Biochemist: The target is arsenate reductase ArsC from Hyphomicrobiales, possibly a single domain of it: MSDQIYNVLFLCTGNSARSILAEAILNRLGAGRFKGYSAGSHPKGVVHPFALELLKNLNYDTSFARSKSWEEFAVPGAPEMDFVFTVCDDAAN

The starting antibody Fv, numbered sequentially along each chain, is: VH: EVQLQQSGPVLVKPGASVKISCKASGYIFIFFSMHWVRQSNGKSLEWIGRINPADGDTSYKHNFKDKASLTVDKSSSTAYMELHSLTSEDSAVYYCARTPLDYWGQGTTLTVSS VL: QAVVTQESALTTSPGETVTLTCRSSTGAPADLYSANWVQEKPDHLFTGLIAGTDIQFPGVPARFSGSLIGDKAALTITGAQTEDEAIYFCALRYKYAWVFGGGTKLTVL

Co-folded model of the target and the binder:
């Protein structure tokens, strides 16, 4: 009955900074209502050191932070999305 | 712009089957489940089921499990609902809607008449 | 199985604030956290307005807002307009399923 969580995907080109930060912030501020995810259209493969440092300074556990392709959300068992936000122009394609 | 374009109205006899299509555009099809809803007598809405286009996973309202079959074609971004063993009680307007019900198709009127 | 109850009809005037309500038969407050509001205009034109009680979908006019008021989910139209004359459905989400209310016919005179 109370298990309704909205899945939110943040898309960016590299999935190395803005979308990683958005994922982290939503999962903290939206806990209980939202579950955040992030992905890239052309992932860098690494998370930008500045993004990791900022998260650590704000007392986030950074173990979740991974630069990854949106294709990971197209496989069996992937969460269904309720919202998708583009945080870079390139990912809007 | 997100659009869900449904197939046109259908008139069939009792006992027939019909397949209604819902073509999606303007968003990444496989990220969002597609829901199907019917509106009877221009009034009440009833959820039929949903399908996850990424893997074809389906869920149905219990009274539709033997009535409806949901499928997708990922290459054409199209969801389908097949309705079986139709009776006059199945006459309604049928809608596809993307989770979480933000965008809806224009509806497909199904008339089952002897 | 939950029953979702809405007012059958409400009347308002242009410029007025009107609130539509939605109640779950289970009485569980958590049922209302999933409340969606959907607008039906003539010729079967359905549009989502609100998800998750108070989340406005992109592109929805700012005059539409959602909230919890006591044991009800609420859709408030602040400064109603004549084009807001429509039927408004509340929908509650249970895992993958939706349960709809009977709809409220809003007349704007």
């Amino acid at each position: 009955m109370s298990d309704q969580i909205y899945n939110v995907l943040f898309l960016c080109t590299g999935n190395s900074a803005r979308s990683i930060l958005a994922e982290a912030i939503l999962n903290r501020l939206g806990a209980g209502r939202f579950k955040g995810y992030s992905a890239g259209s052309h992932p860098k493969g690494v998370v930008h050191p500045f993004a990791l440092e900022l998260l650590k300074n704000l007392n986030y556990d950074t173990s979740f932070a991974r630069s990854k392709s949106w294709e990971e959300f197209a496989v069996p068992g992937a969460p269904e999305m309720d919202f998708v936000f583009t945080v870079c122009d390139d990912a809007a394609n | 712009e997100v659009q869900l374009q449904q197939s046109g109205p259908v008139l069939v006899k009792p006992g027939a089957s019909v397949k209604i299509s819902c073509k999606a555009s303007g968003y990444i099809f496989i990220f969002f489940s597609m829901h199907w809803v019917r509106q009877s007598n221009g009034k009440s809405l009833e959820w039929i089921g949903r399908i996850n286009p990424a893997d074809g996973d389906t869920s149905y309202k219990h009274n539709f499990k033997d009535k409806a079959s949901l499928t997708v074609d990922k290459s054409s971004s199209t969801a389908y609902m097949e309705l079986h063993s139709l009776t006059s009680e199945d006459s309604a307007v049928y809608y596809c809607a993307r989770t979480p019900l933000d965008y809806w198709g224009q509806g497909t009127t199904l008339t089952v008449s002897s | 199985q939950a029953v979702v109850t809405q007012e059958s009809a409400l009347t308002t005037s242009p410029g007025e604030t009107v609130t539509l309500t939605c109640r779950s038969s289970t009485g569980a407050p958590a049922d209302l956290y999933s409340a969606n509001w959907v607008q039906e205009k003539p010729d079967h034109l359905f549009t989502g307005l609100i998800a998750g009680t108070d989340i406005q979908f992109p592109g929805v006019p700012a005059r539409f807002s959602g909230s919890l008021i006591g044991d009800k989910a609420a859709l408030t139209i602040t400064g109603a307009q004549t084009e807001d004359e429509a039927i408004y459905f509340c929908a509650l989400r249970y895992k993958y399923a939706w349960v709809f209310g009977g709809g409220t016919k809003l007349t704007v005179l």

Structural biologist: All the structures and outcomes we discuss are computed predictions, and none is a measurement.

Biochemist: What does heavy-chain R50K with light-chain A51M/D54E do?

Structural biologist: It is predicted to weaken binding greatly, so the starting design remains our reference, the best so far. There, heavy-chain Arg50 forms a salt bridge with target Glu80, and light-chain Asp54 forms one with target Arg33. Both replacements keep the charge but alter its reach. Light-chain Ala51 grazes target Tyr6 and Phe83, where methionine might be crowded. The variant cannot be placed reliably, so these explanations are only inferences.

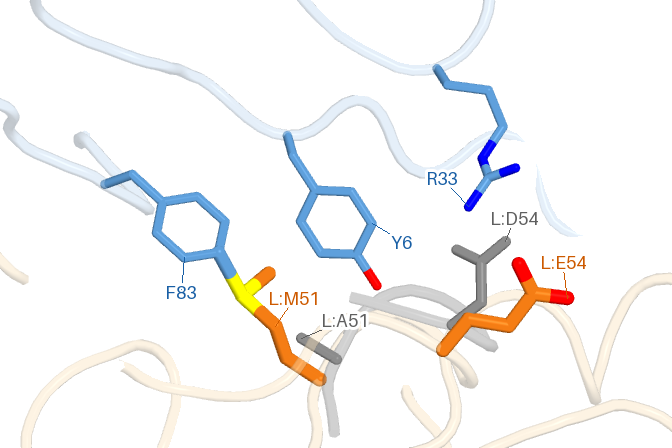
Light-chain A51M/D54E near target Tyr6, Arg33 and Phe83, with old side chains gray, new ones orange and target residues blue. Here and below, any dashes link polar atoms that lie close in one sampled model; the discussion ignores those that don't recur across predictions.

Biochemist: What about heavy-chain I30R/R50K/T99L with light-chain D31Q?

Structural biologist: That is expected to hurt badly, and its new contacts are uncertain. In the heavy chain, a long, charged arginine replaces Ile30 against target Ala74, Arg50 changes again, and leucine lacks the hydroxyl that lets Thr99 hydrogen-bond to target Asp82. Light-chain Asp31 has no stable contact to lose. R50K is common to both rounds, but neither isolates it.

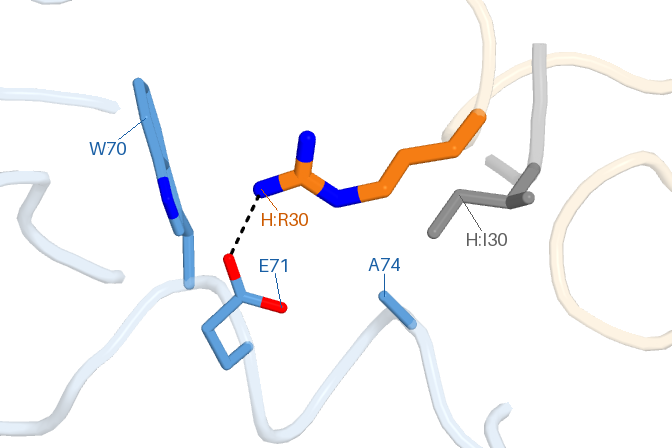
Heavy-chain I30R with target Trp70, Glu71 and Ala74.

Biochemist: And heavy-chain D55S with light-chain D31E/S34N/Y94H?

Structural biologist: The predicted effect is neutral, and the reference stays. Heavy-chain Ser55 rests on target Pro76 as aspartate does, and light-chain Asn34 keeps serine's contact with target Gln4. Light-chain Glu31 finds no lasting partner, while His94 on that chain just brushes Gln4. Heavy-chain Asn52 gains a hydrogen bond to target Glu80, with no evident net benefit.

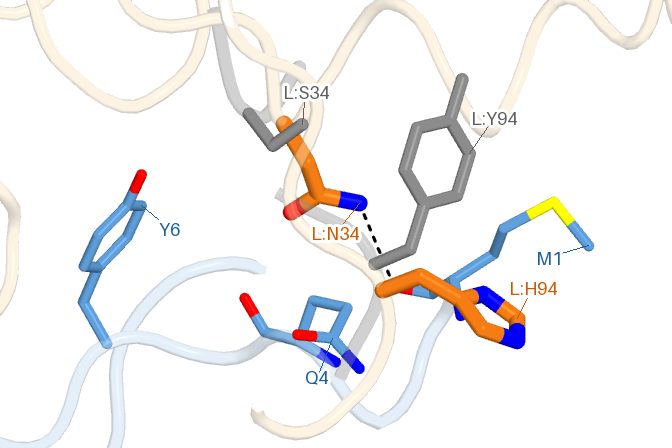
Light-chain S34N/Y94H with target Met1, Gln4 and Tyr6.

Biochemist: How does heavy-chain F31V/T99S with light-chain S34I/Y96L fare?

Structural biologist: It is predicted to be very harmful. Heavy-chain Phe31, in CDR-H1, sits among target Leu9, Trp70, Phe73, Met81 and Val84, and its backbone hydrogen-bonds to that of Met81. Valine probably fills this hydrophobic patch poorly. However, the other mutations alter residues beside target Asp82, Gln4 and Glu80, and there is no trustworthy structure of the variant complex to examine.

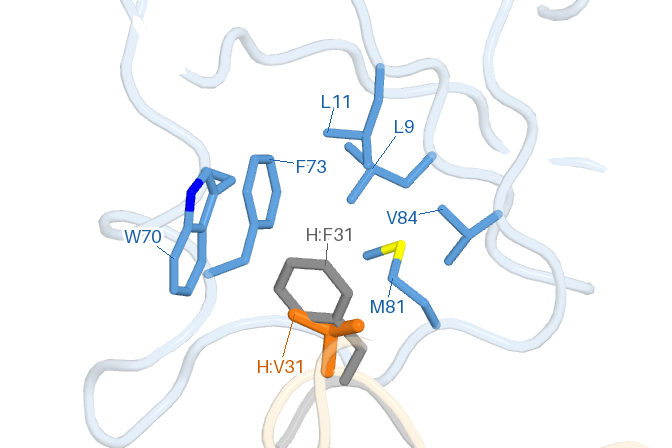
Heavy-chain F31V with target Leu9, Trp70, Phe73, Met81 and Val84.

Biochemist: What happens with heavy-chain F31W/R50K and light-chain D54Q?

Structural biologist: The predicted effect is strongly negative, again without a dependable binding geometry. Tryptophan is aromatic but may be the wrong shape for the patch around heavy-chain Phe31. Glutamine removes the charge that pairs with target Arg33, and lysine lacks arginine's broad guanidinium group for engaging target Glu80. Any of these could contribute.

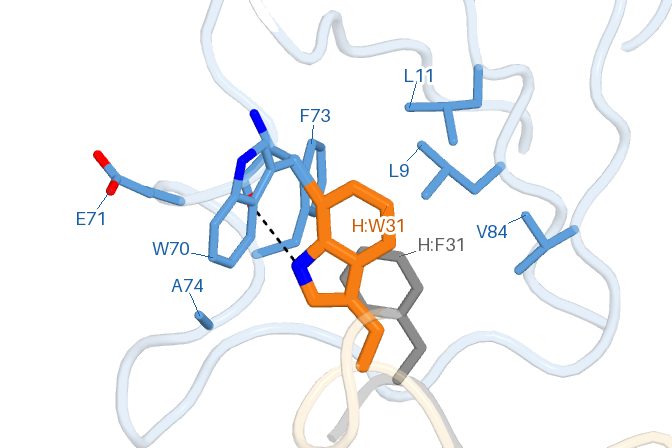
Heavy-chain F31W with target Leu9, Leu11, Trp70, Phe73 and Val84.

Biochemist: Next is heavy-chain R50S/P100F with light-chain F57Y.

Structural biologist: This is predicted to weaken binding sharply. Serine cannot make the salt bridge to target Glu80. Phenylalanine puts a large nonpolar ring where heavy-chain Pro100, in CDR-H3, meets target Asp82, and tyrosine adds a hydroxyl to the light-chain ring lying against target Phe83. Where the new side chains settle is unresolved.

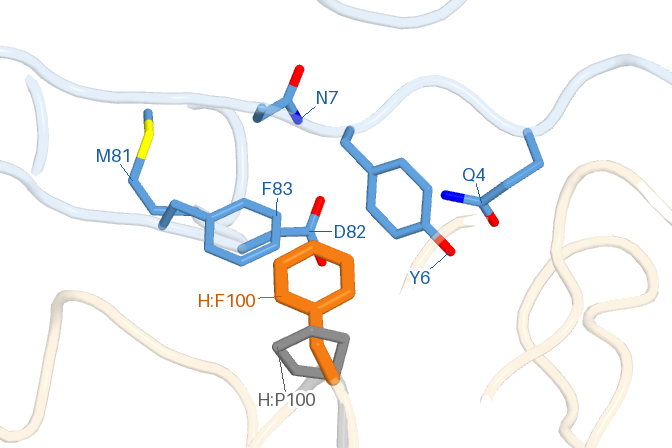
Heavy-chain P100F, laid onto the reference pose, with target Tyr6, Met81, Asp82 and Phe83.

Biochemist: What does heavy-chain S33G do alone?

Structural biologist: It is predicted to strengthen binding, and this variant becomes the reference. Serine's hydrogen bond to target Glu80 disappears, leaving glycine in only faint contact. Heavy-chain Thr99 also trades its hydrogen bond to target Asp82 for simple packing. These contacts don't explain the gain. Glycine may relieve crowding or allow a more comfortable backbone conformation in CDR-H1.

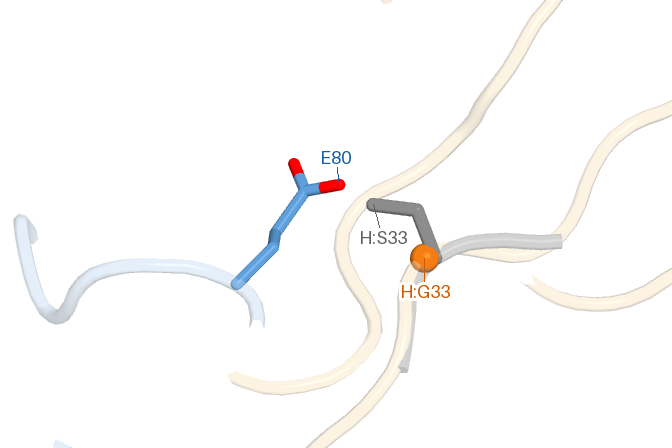
Heavy-chain S33G with target Glu80.

Biochemist: On that background, what about heavy-chain N52H/T99I/P100H?

Structural biologist: It is expected to hurt and is not kept. Heavy-chain His52 still lies against target Glu80, and His100 adds a contact with target Tyr6 and a hydrogen bond to target Asp82. But Ile99 only skims Asp82, heavy-chain Phe32 loses its packing there, and light-chain Arg93 loses its packing on Tyr6. The bulkier CDR-H3 may make its new contacts at its neighbours' expense.

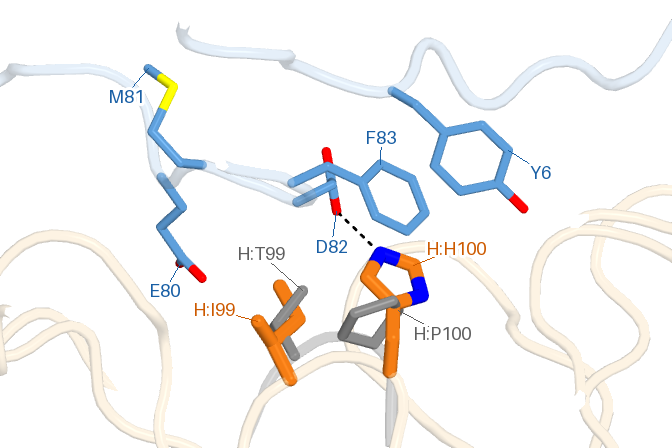
Heavy-chain T99I/P100H with target Tyr6, Glu80, Met81 and Asp82.

Biochemist: And light-chain Y33R?

Structural biologist: It is predicted to be harmless but no improvement, so the reference stands. The tyrosine in CDR-L1 has no consistent target contact, whereas arginine reaches target Gln4. The cost of restraining such a flexible side chain may offset what the contact offers.

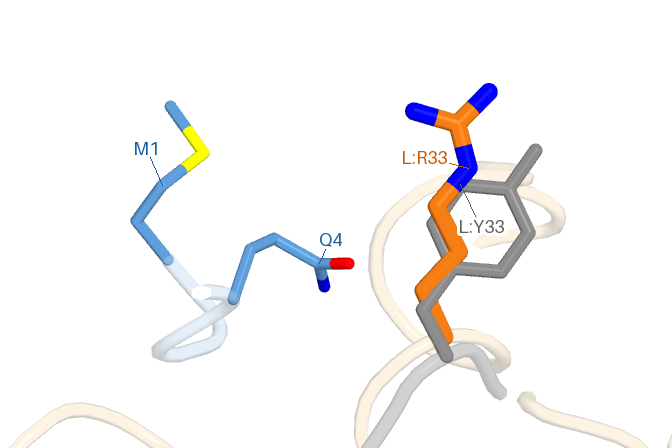
Light-chain Y33R with target Met1 and Gln4.

Biochemist: What comes of heavy-chain I28T with light-chain S34N/Y94H?

Structural biologist: Predicted binding is essentially unchanged, and nothing is carried forward. Light-chain Asn34 sits more closely against target Gln4 than serine does, and His94 grazes target Ser2 and Gln4. Meanwhile, heavy-chain position 28 loses a glancing contact with target Leu11, and light-chain Ile55 and Arg93 lose packing on target Phe83 and Tyr6, respectively. Gains and losses may cancel.

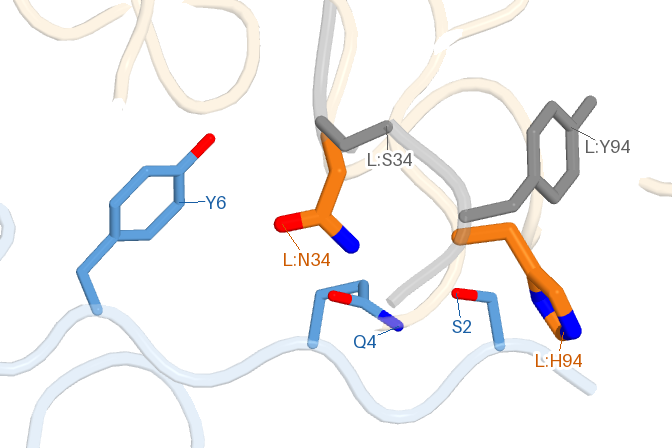
Light-chain S34N/Y94H with target Ser2, Gln4 and Tyr6.

Biochemist: How about heavy-chain I30A/D55S/P100T?

Structural biologist: That is expected to help, and it becomes the reference. Ala30, Ser55 and Thr100 retain packing against target Ala74, Pro76 and Asp82, respectively, although Asp55's hydrogen bond to the backbone of target Gly77 goes. Heavy-chain Ala54 now meets target Val75, while heavy-chain Thr99 loses its packing on Asp82 and light-chain Arg93 shifts from target Tyr6 to Gln4. Smaller side chains at 30 and 55 may let the loops settle better, but no single mutation can take the credit.

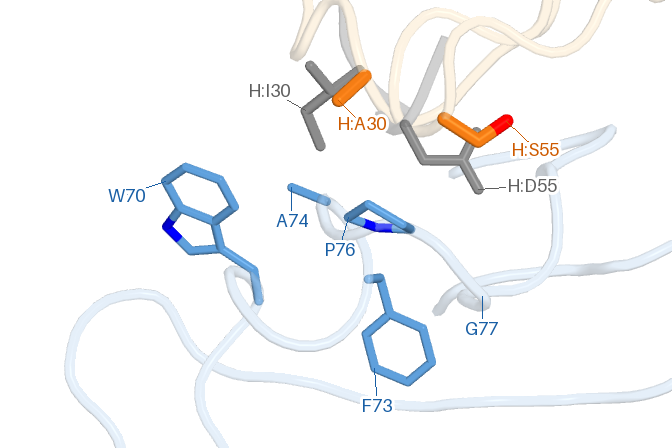
Heavy-chain I30A/D55S with target Trp70, Phe73, Ala74, Pro76 and Gly77.

Biochemist: What about light-chain D31E/Y33M/S34N/K95L?

Structural biologist: The predicted effect is positive, and the whole set enters the reference. Glu31, longer than aspartate, now reaches target Met1. Asn34 turns serine's light contacts into packing on target Gln4 and a hydrogen bond to target Tyr6. Met33 only brushes target Tyr6 and Arg33, and Leu95 gives up a backbone hydrogen bond to Gln4. A better fit to the target's N-terminal stretch is plausible. Yet D31E and S34N also appear together in a neutral round, so any benefit from them seems to depend on context.

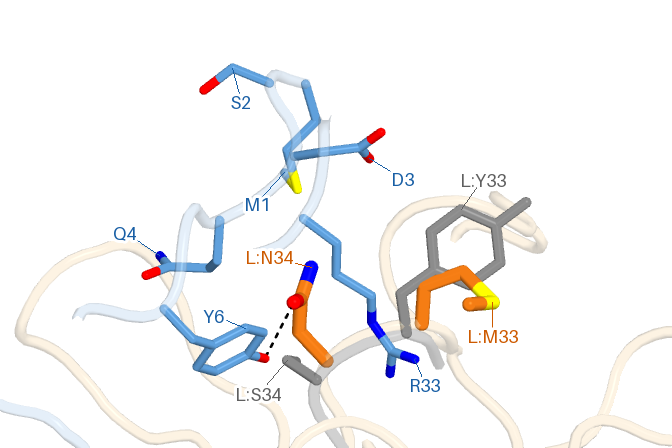
Light-chain Y33M/S34N with target Met1, Gln4, Tyr6 and Arg33.

Biochemist: What does light-chain F57L do?

Structural biologist: It is expected neither to help nor to hurt, so phenylalanine stays. That CDR-L2 ring lies against target Phe83, which leucine hardly reaches. Close aromatic packing here therefore seems dispensable, at least with a hydrophobic replacement.

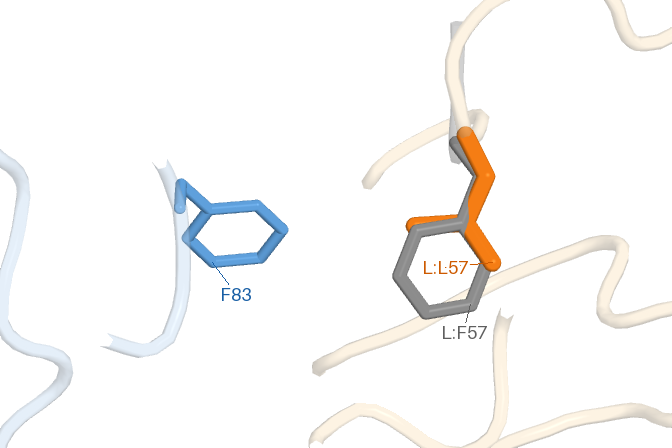
Light-chain F57L with target Phe83.

Biochemist: And heavy-chain F31Y/R50D/A54F with light-chain N34Y?

Structural biologist: This set is predicted to be severely harmful, and no convincing complex emerges. Aspartate puts a negative charge where heavy-chain Arg50 pairs with target Glu80, which probably turns attraction into repulsion. Heavy-chain Tyr31 brings a hydroxyl to the hydrophobic patch. Large rings also replace heavy-chain Ala54 beside target Val75 and light-chain Asn34 beside target Gln4 and Tyr6, where space may be limited.

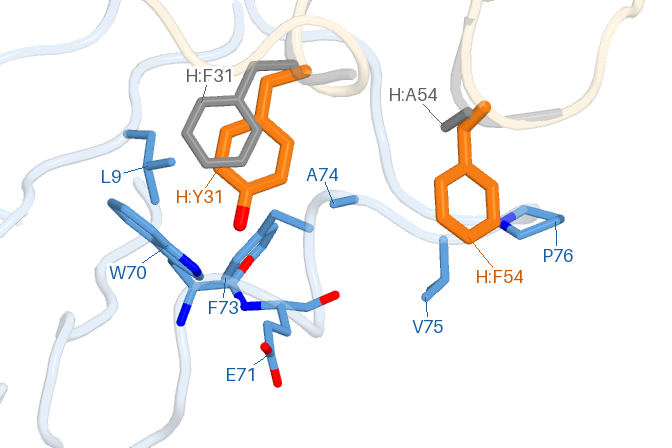
Heavy-chain F31Y/A54F, laid onto the reference pose, with target Leu9, Trp70, Phe73, Val75 and Pro76.

Biochemist: What about heavy-chain I28T by itself?

Structural biologist: The predicted effect is neutral, and the reference keeps isoleucine. Threonine rests on target Trp70 just as isoleucine does. Both are beta-branched, and this contact apparently tolerates the smaller, more polar option.

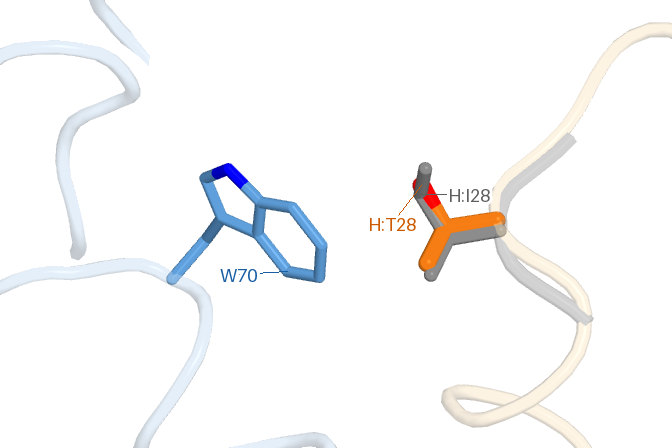
Heavy-chain I28T with target Trp70.

Biochemist: How does heavy-chain A30P/F32L/G33F with light-chain F57Y fare?

Structural biologist: It is predicted to weaken binding by a wide margin, leaving the new contacts undefined. In CDR-H1, proline constrains the backbone beside target Ala74, leucine replaces the ring lying on target Met81, Asp82 and Val84, and phenylalanine adds bulk near target Glu80, where glycine is favored over serine. Distortion of that loop seems likely, though I cannot exclude an effect of the light-chain tyrosine near target Phe83.

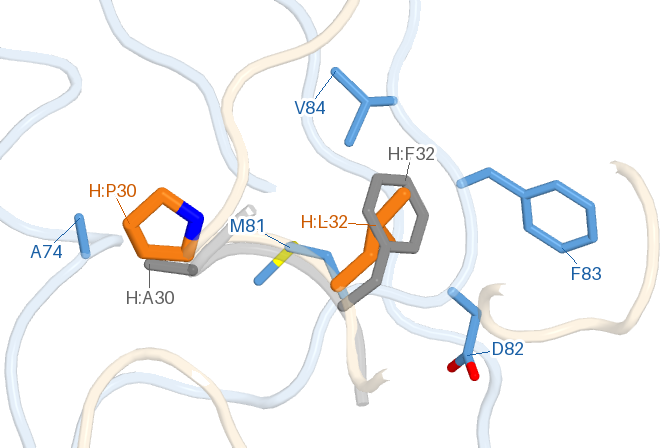
Heavy-chain A30P/F32L with target Ala74, Met81, Asp82 and Val84.

Biochemist: Which design is best overall?

Structural biologist: The one carrying heavy-chain I30A/S33G/D55S/P100T and light-chain D31E/Y33M/S34N/K95L. It is predicted to bind far better than the start, with a confidently modelled interface. Its sequence is: VH: EVQLQQSGPVLVKPGASVKISCKASGYIFAFFGMHWVRQSNGKSLEWIGRINPASGDTSYKHNFKDKASLTVDKSSSTAYMELHSLTSEDSAVYYCARTTLDYWGQGTTLTVSS VL: QAVVTQESALTTSPGETVTLTCRSSTGAPAELMNANWVQEKPDHLFTGLIAGTDIQFPGVPARFSGSLIGDKAALTITGAQTEDEAIYFCALRYLYAWVFGGGTKLTVL

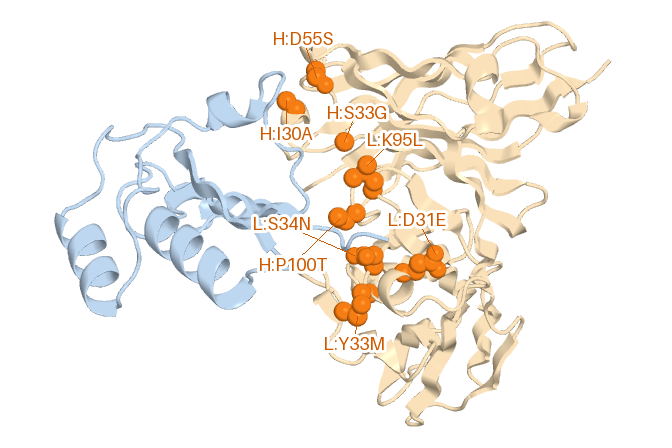
The whole final complex, with the target pale blue, the binder pale orange and side chains that differ from the start as orange spheres.

Biochemist: So what does this target want from a binder?

Structural biologist: The predictions favor a hydrophobic core flanked by complementary charges. Heavy-chain Phe31 occupies the patch formed by target Leu9, Trp70, Phe73 and Met81, with heavy-chain Phe32 alongside, and light-chain Ile55 covers target Phe34 and Phe83. Heavy-chain Arg50 pairs with target Glu80, while light-chain Arg93 and Asp54 pair with target Asp82 and Arg33.

Around these, they favor small heavy-chain residues: Ala30, Gly33, Ala54, Ser55 and Thr100. Only glycine's benefit is isolated. Light-chain Glu31 and Asn34, as part of their set, suit target Met1, Gln4 and Tyr6. There is some freedom at heavy-chain 28 and light-chain 33 and 57.

They disfavor added bulk in the heavy-chain loops and replacement of heavy-chain Phe31 or Arg50, even by similar residues, although those changes always come with other mutations. They also caution against chasing hydrogen bonds: a design can gain one without improving, or lose one and be predicted to bind better.